# Redesigning a nanobody against a RodZ-like domain

The target is a cytoskeleton protein RodZ-like C-terminal domain-containing protein from unclassified Candidatus Rokubacteria, possibly just one domain of it.

Target sequence: MAAVTSPYHLVARVSEPTWIRVRTEDGRLSEETIPAGQVREWVSNGPFVLTIGNAGGVSFELNGRVLPALGPSGAVISRLVLPPQQ

Starting nanobody (VHH): QVQLQESGGGLVQAGGSLRLSCAASGRTSSIFATGWFRQAPGKEREFVTAILYNDDSTNYADSVKGRFTISRDNAKNTAYLQMNSLKPEDTAVYYCAGYVWDEDDPSPVKVYWGQGTQVTVSS

Modelled complex:
């Protein structure tokens, strides 16, 4: 029996309009341009794969752990896997 | 912890090339991305490029696209910035940043910075 005690909980807090695509490990896909001041949440039993259209316009938390932005306003991140695969 | 050391900076004429290195030591397996930033006199530090280790995908600032290339050598724990067709506007101190995931820390993502290496492009 696999010990899966909690799912991953991803939160995006958007400070500038940002297009975000989120793919879960089971293939589900969410796409949205999210206005400044908005928050979005996703839950998955495995990694998230993200595409971020404005890396400086969004702050992510994974299971309550803050992930600082990976670039300035206007930077595109084509594929970010959270949690990172080592 | 992670320590980063830049090298390869110097004086070069416009149109020339330089290759910067960012050597990582310490808990290097915790690094999931490396970025390059630069700071010119009187300006704020700005993003230049980053590479994500999961798939080696890259992002570039518009001002350097087509001229700069980020890469890495996993065996040497080193990231590189190949800078071609250099312009006087590229003159700056260049910093590498290591993005570290520490699942045991309440603030699990940290950015470690090198001390910087000066690049000067003369006309």
């Amino acid at each position: 029996m696999a010990a899966v005690t909690s799912p991953y909980h991803l939160v995006a807090r958007v400070s500038e309009p940002t297009w975000i695509r989120v793919r879960t490990e089971d293939g589900r896909l969410s796409e949205e341009t999210i206005p400044a001041g908005q928050v979005r949440e996703w839950v998955s039993n495995g990694p998230f794969v993200l595409t971020i259209g404005n890396a400086g316009g969004v702050s992510f938390e994974l299971n309550g752990r803050v992930l600082p932005a990976l670039g300035p306003s206007g930077a595109v991140i084509s594929r970010l896997v959270l949690p990172p695969q080592q | 912890q992670v320590q980063l050391q830049e090298s390869g900076g110097g004086l070069v004429q416009a149109g020339g090339s330089l290759r910067l290195s960012c050597a990582a030591s310490g808990r290097t397996s915790s690094i999931f991305a490396t970025g390059w930033f630069r700071q010119a006199p009187g300006k704020e530090r700005e993003f230049v490029t980053a590479i994500l280790y999961n798939d080696d995908s890259t992002n570039y600032a518009d001002s350097v696209k087509g001229r700069f290339t980020i890469s890495r050598d996993n065996a040497k724990n080193t990231a590189y910035l190949q800078m071609n067709s250099l312009k006087p506007e590229d003159t700056a101190v260049y910093y590498c940043a290591g993005y570290v995931w520490d699942e045991d820390d309440p603030s699990p993502v940290k950015v470690y910075w090198g001390q910087g290496t000066q690049v000067t492009v003369s006309s």

Residues are numbered sequentially along each chain, without an antibody numbering scheme. All structures and changes in binding here are computed, and none is measured.

The starting nanobody gathers F47 (framework), L52 (CDR2) and Y99 (CDR3) around target L70. CDR2 also lies along the target's V76 to V81 stretch, and F32 in CDR1 rests on target P84. In CDR3, W101 covers target L62, P83 and P84, while P108 and V109 meet target R65, L67 and P68.

Each step makes replacements in the incumbent, the best nanobody so far. They carry forward only if the variant becomes the new incumbent.

## Step 1

Problem: True or false: the L52->Q, D105->T variant is predicted to bind less tightly than the incumbent.

Solution: True, and it has no reliable pose. L52 lies against target L70 and L80, a greasy patch that probably suits polar glutamine poorly. D105 in CDR3 only grazes target R65, but its replacement may contribute too.

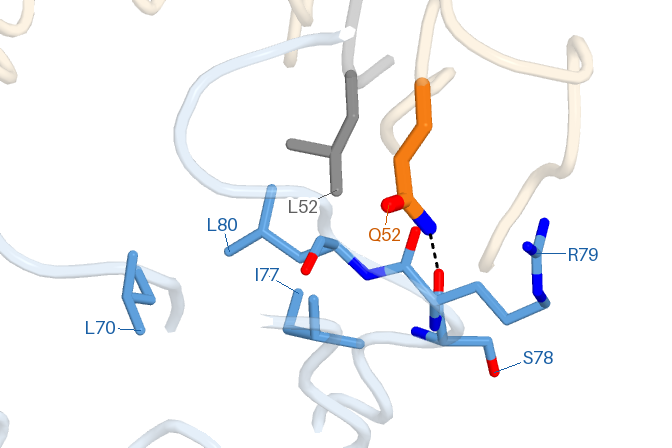
L52->Q beside target L70, I77 and L80, with the old side chain gray, the new one orange and target residues blue. These views use one predicted model apiece and draw its polar contacts as dashes; the text goes by what most predictions agree on, which may be fewer bonds.

## Step 2

Problem: Does E103->A bring about stronger predicted binding?

Solution: No, it roughly matches the incumbent, which stays. E103 in CDR3 merely brushes target R65, and alanine makes no lasting contact, so this acidic side chain seems to contribute little.

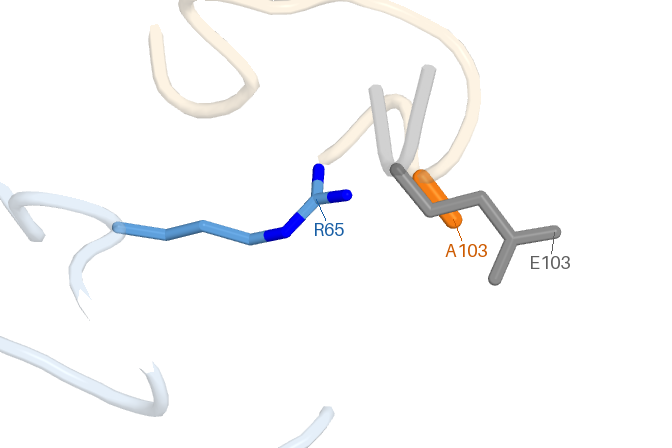
E103->A near target R65.

## Step 3

Problem: Is N59->Q with P108->V an upgrade in predicted binding?

Solution: No, it is a downgrade, with an uncertain pose. N59 in CDR2 hydrogen-bonds to the backbone of target V76, and P108 leans on target R65. Glutamine may be too long for that bond, or valine may loosen a loop that proline stiffens.

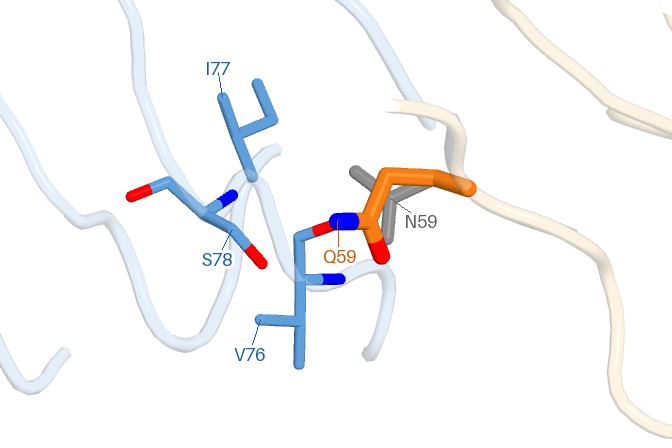
N59->Q near target V76, I77 and S78, overlaid on the earlier pose.

## Step 4

Problem: Does F32->M with Y99->I give better predicted affinity?

Solution: No, affinity is predicted to be poorer, and no dependable pose emerges. The incumbent sets F32 on target P84 and Y99 on target L70. Both replacements are hydrophobic, so the loss may reflect the flat shape of one or both missing rings.

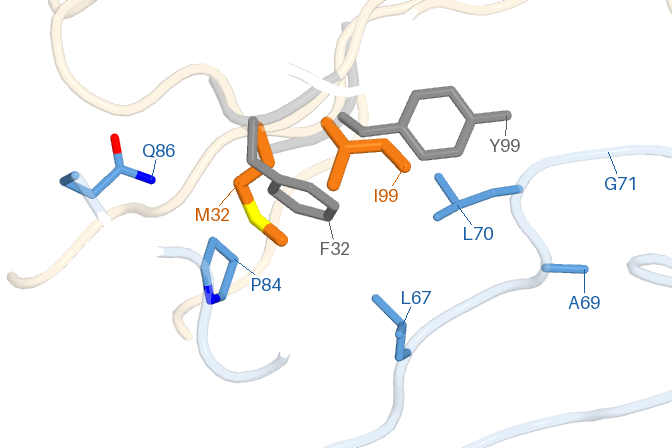
Y99->I and F32->M near target L70 and P84, overlaid on the earlier pose.

## Step 5

Problem: If the binder carried A50->V and L52->I, would its predicted binding get stronger?

Solution: Yes, much stronger, and this becomes the incumbent. In CDR2, A50 skims target L70, while V50 skims both L70 and I77. I52 keeps leucine's contact with target L80 but gives up L70.

Elsewhere, binder N54 and S57 gain hydrogen bonds to the backbone of target R79 and S78, respectively, and W101 reaches target R65. The two beta-branched side chains may seat CDR2 better, though neither can be credited alone.

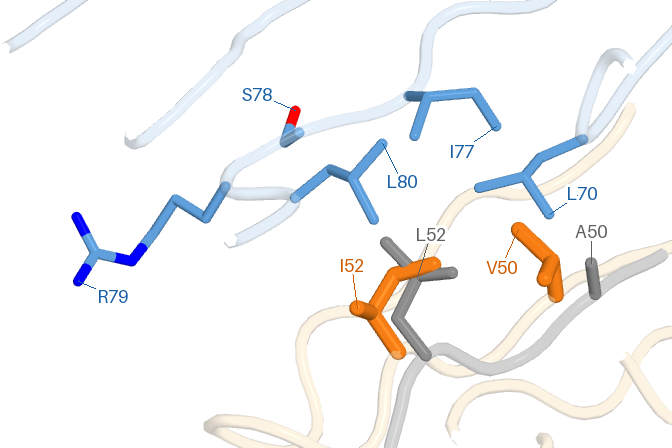
L52->I and A50->V beside target L70, I77 and L80.

## Step 6

Problem: With F32->L and A33->G, would you expect a stronger or weaker binder?

Solution: Far weaker in the prediction, with no trustworthy pose. F32 now spans target L70, L80 and P84, and its neighbour A33 grazes L70. Leucine may cover that patch less well, and glycine may make CDR1 too flexible.

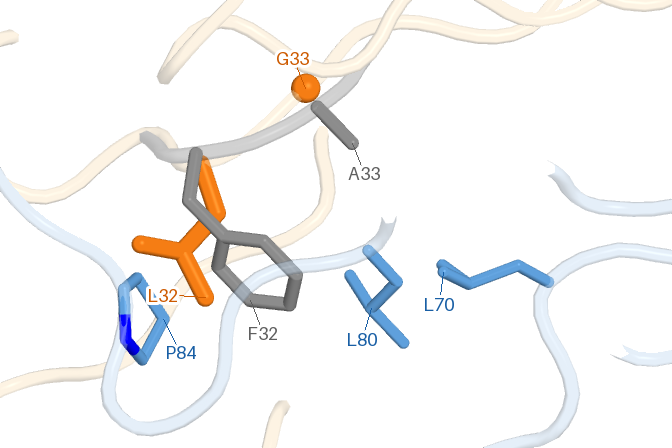
F32->L and A33->G near target L70, L80 and P84, overlaid on the earlier pose.

## Step 7

Problem: True or false: the N54->D, S107->N variant is predicted to bind less tightly than the incumbent.

Solution: True, by a wide margin, and its pose is unresolved. N54 bonds to the backbone of target R79 and touches V81, while S107 in CDR3 bonds through its own backbone to target R65. This step cannot separate the effects of a new charge in CDR2 and a larger side chain in CDR3.

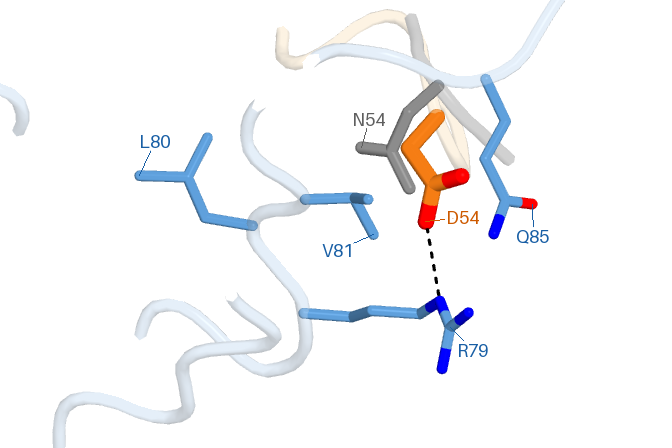
N54->D beside target R79, L80 and V81.

## Step 8

Problem: Do I31->H and D102->E bring about stronger predicted binding?

Solution: No, it weakens sharply, leaving no credible pose. I31 in CDR1 has no steady target contact, and D102 in CDR3 bonds to target R65 through a backbone that glutamate also has. The contacts do not explain the loss.

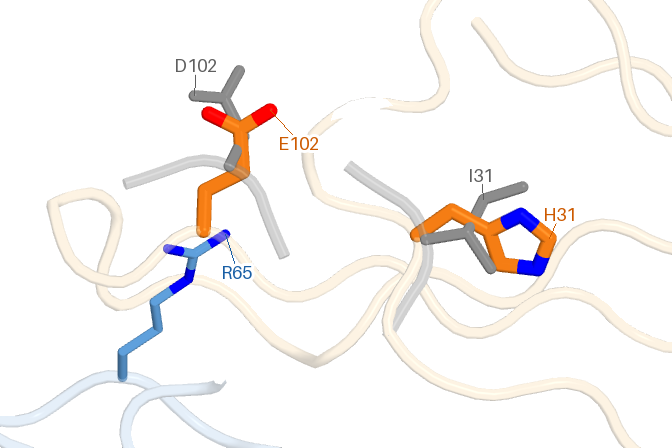
D102->E and I31->H with target R65, overlaid on the earlier pose.

## Step 9

Problem: Is Y99->E with D105->R an upgrade in predicted binding?

Solution: No, it is a large downgrade, without a reliable pose. Y99 covers target P68 and L70, nonpolar partners for which glutamate is probably a poor match. D105 bonds through its backbone to target R65, and arginine there would bring two positive charges close together. Either could be responsible.

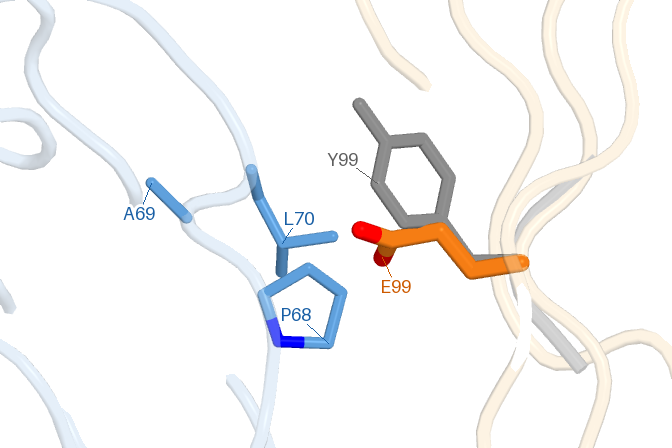
Y99->E near target P68, A69 and L70, overlaid on the earlier pose.

## Step 10

Problem: Does F32->L with N59->G give better predicted affinity?

Solution: No, predicted affinity is poorer. L32 keeps target P84 but loses the L70 and L80 contacts that phenylalanine makes. G59 hardly touches target V76, to which asparagine hydrogen-bonds, and binder V111 slips off target P68. Both smaller residues give up contacts, so both may share the cost.

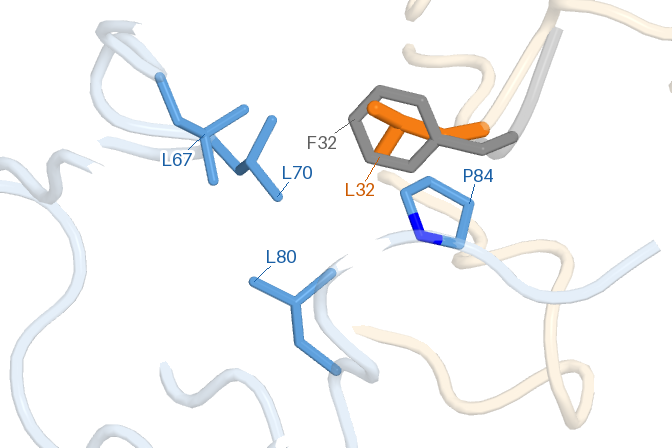
F32->L beside target L70, L80 and P84.

## Step 11

Problem: If the binder carried D105->S, would its predicted binding get stronger?

Solution: No, it would weaken greatly, and the pose becomes uncertain. Serine could in principle keep the backbone bond from D105 to target R65. Aspartate may instead matter for its charge near that arginine or for shaping CDR3, which would also fit the threonine and arginine variants.

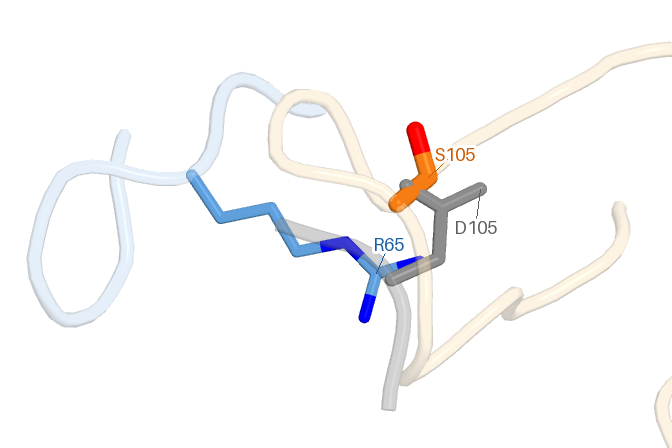
D105->S near target R65, overlaid on the earlier pose.

## Step 12

Problem: With P108->I, would you expect a stronger or weaker binder?

Solution: Much weaker as modelled, with no settled pose. P108 now only brushes target V66, too little to explain the drop. As with valine in step 3, losing proline's constraint on the CDR3 backbone is a plausible cause.

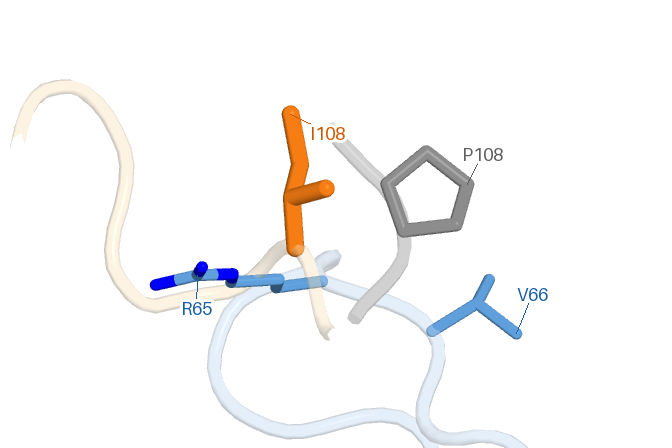
P108->I near target R65 and V66, overlaid on the earlier pose.

## Step 13

Problem: True or false: the S57->D variant is predicted to bind less tightly than the incumbent.

Solution: False; predicted binding is roughly equal, and the incumbent stays. Serine bonds to the backbone of target S78, and aspartate bonds to that of both S78 and R79. However, binder N54 loses its bond to R79, and F32 loses target L80. Gains and losses appear to cancel.

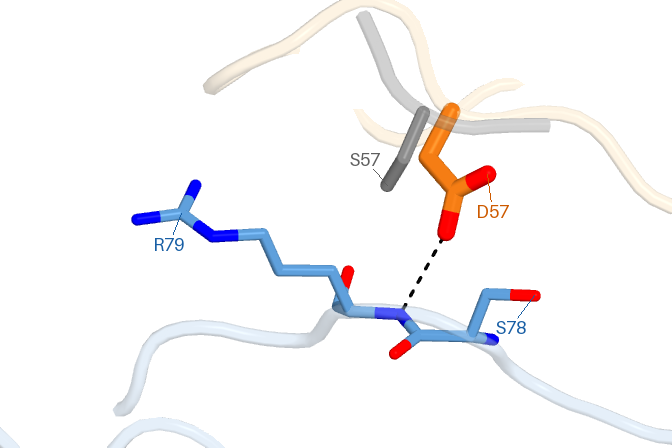
S57->D beside target S78 and R79.

## Step 14

Problem: Does W101->L bring about stronger predicted binding?

Solution: No, it falls steeply, and no convincing pose remains. W101 spreads across target L62, R65, L67, P83 and P84. Leucine is hydrophobic too, but probably cannot stand in for an aromatic face on this broad surface.

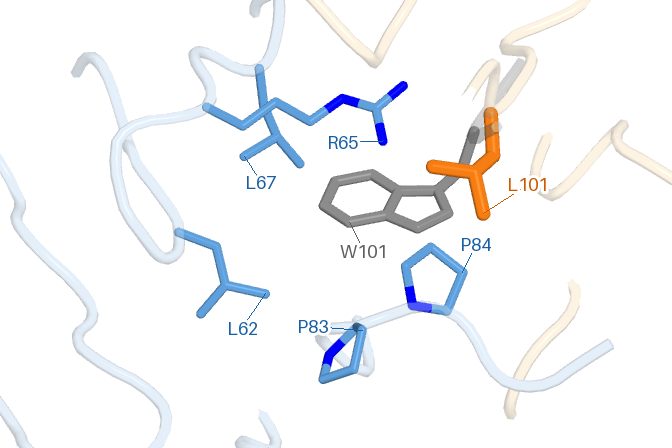
W101->L near target L62, R65, L67, P83 and P84, overlaid on the earlier pose.

## Step 15

Problem: Is F32->R an upgrade in predicted binding?

Solution: No, it is a severe downgrade, with no dependable pose. Target L70, L80 and P84 offer no partner for arginine's charge. Together with the methionine and leucine variants, this suggests that the patch prefers a nonpolar ring.

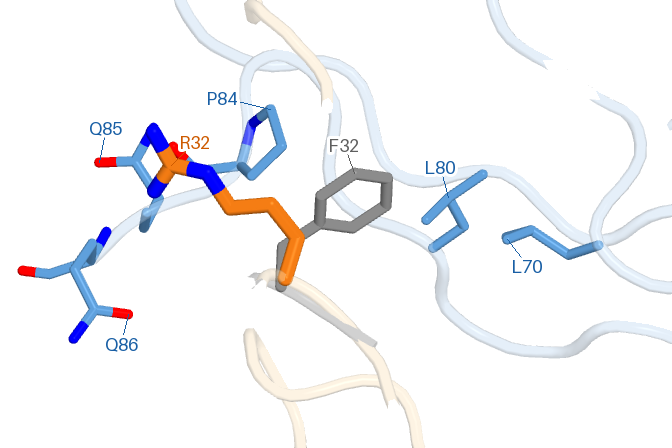
F32->R near target L70, L80 and P84, overlaid on the earlier pose.

## Step 16

Problem: Does N54->D alone give better predicted affinity?

Solution: Yes, predicted affinity improves, and this is the new incumbent. Asparagine's bond to the backbone of target R79 gives way to a salt bridge with that arginine, and the contact with target V81 remains. The charge pair apparently outweighs the loss of binder S57's bond to target S78. Step 7's decline therefore points to S107->N, alone or in combination.

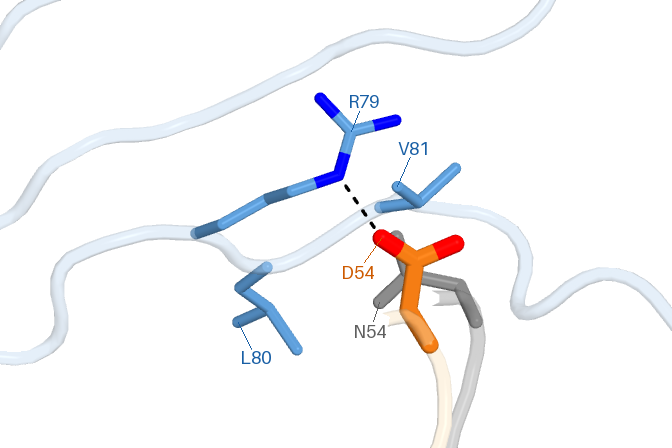
N54->D with target R79, L80 and V81.

## Step 17

Problem: If the binder carried W101->F and V109->F, would its predicted binding get stronger?

Solution: Yes, far stronger, and the pair joins the incumbent. F101 keeps target P83 and P84 and adds V4, but leaves L62, R65 and L67. F109 covers all three, along with target V66, P68, L82 and P84. Valine reaches only L67 and P68, besides a backbone bond with V66.

CDR3 also changes its hydrogen bonds. Binder D102, D105 and S107 lose their backbone bonds to target R65, P106 gains one, and E103 pairs backbone to backbone with target A3 and V4. The smaller ring at 101 may make room for the new one at 109, but neither replacement is tested alone.

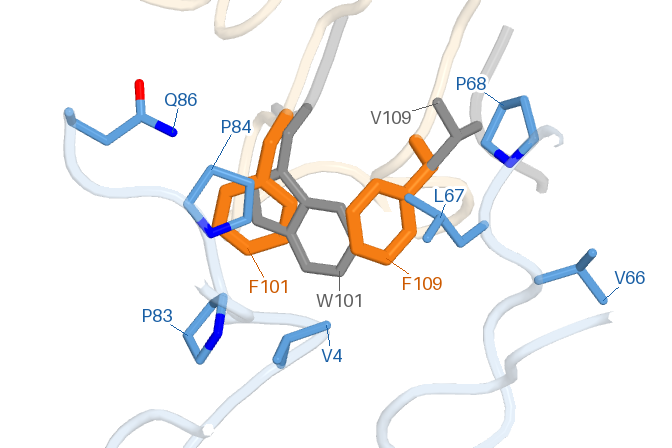
V109->F and W101->F among target V4, V66, L67, P68, P83 and P84.

## Step 18

Problem: With I52->M and F101->S, would you expect a stronger or weaker binder?

Solution: Far weaker by prediction, and in a different pose. In the incumbent, I52 rests on target I77, and F101 on target V4, P83 and P84. M52 instead meets target P7, V43, S44 and N45, while S101 just grazes target R28. Losing the ring, the branched side chain or both probably undermines the original fit.

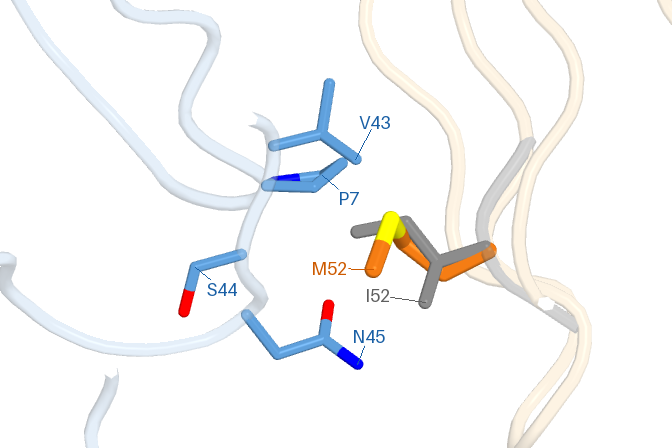
I52->M beside target P7, V43, S44 and N45, with the old binder overlaid on the new pose.

## What the target wants

The best design overall is that of step 17, carrying A50->V, L52->I, N54->D, W101->F and V109->F. It is predicted to bind far better than the starting nanobody, with a confidently modelled interface.

Final sequence: QVQLQESGGGLVQAGGSLRLSCAASGRTSSIFATGWFRQAPGKEREFVTVIIYDDDSTNYADSVKGRFTISRDNAKNTAYLQMNSLKPEDTAVYYCAGYVFDEDDPSPFKVYWGQGTQVTVSS

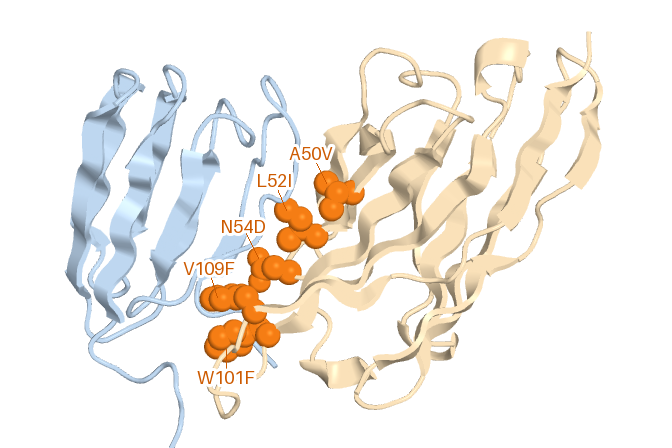
The final complex, with the target pale blue, the binder pale orange and side chains that differ from the start as orange spheres.

The predictions favor aromatic coverage of the target's leucines and prolines. Binder F32 spans target L70, L80 and P84, Y99 covers P68 and L70, and the F101 and F109 pair shares the surface around L62, L67, P83 and P84. Binder F47, never varied, rests on target G71 and P72.

In CDR2, they favor branched hydrophobic residues at 50 and 52, aspartate at 54 to pair with target R79, and keeping N59 against the backbone of target V76. In CDR3, they favor keeping D105, S107 and P108, although these are tested only before the loop's contacts shift. Binder positions 57 and 103 each tolerate the one replacement tried.

The predictions argue against polar or charged side chains on the hydrophobic patches, against giving up the rings at 32, 99 and 101, and against assuming that a CDR3 residue is expendable because its side chain makes little contact.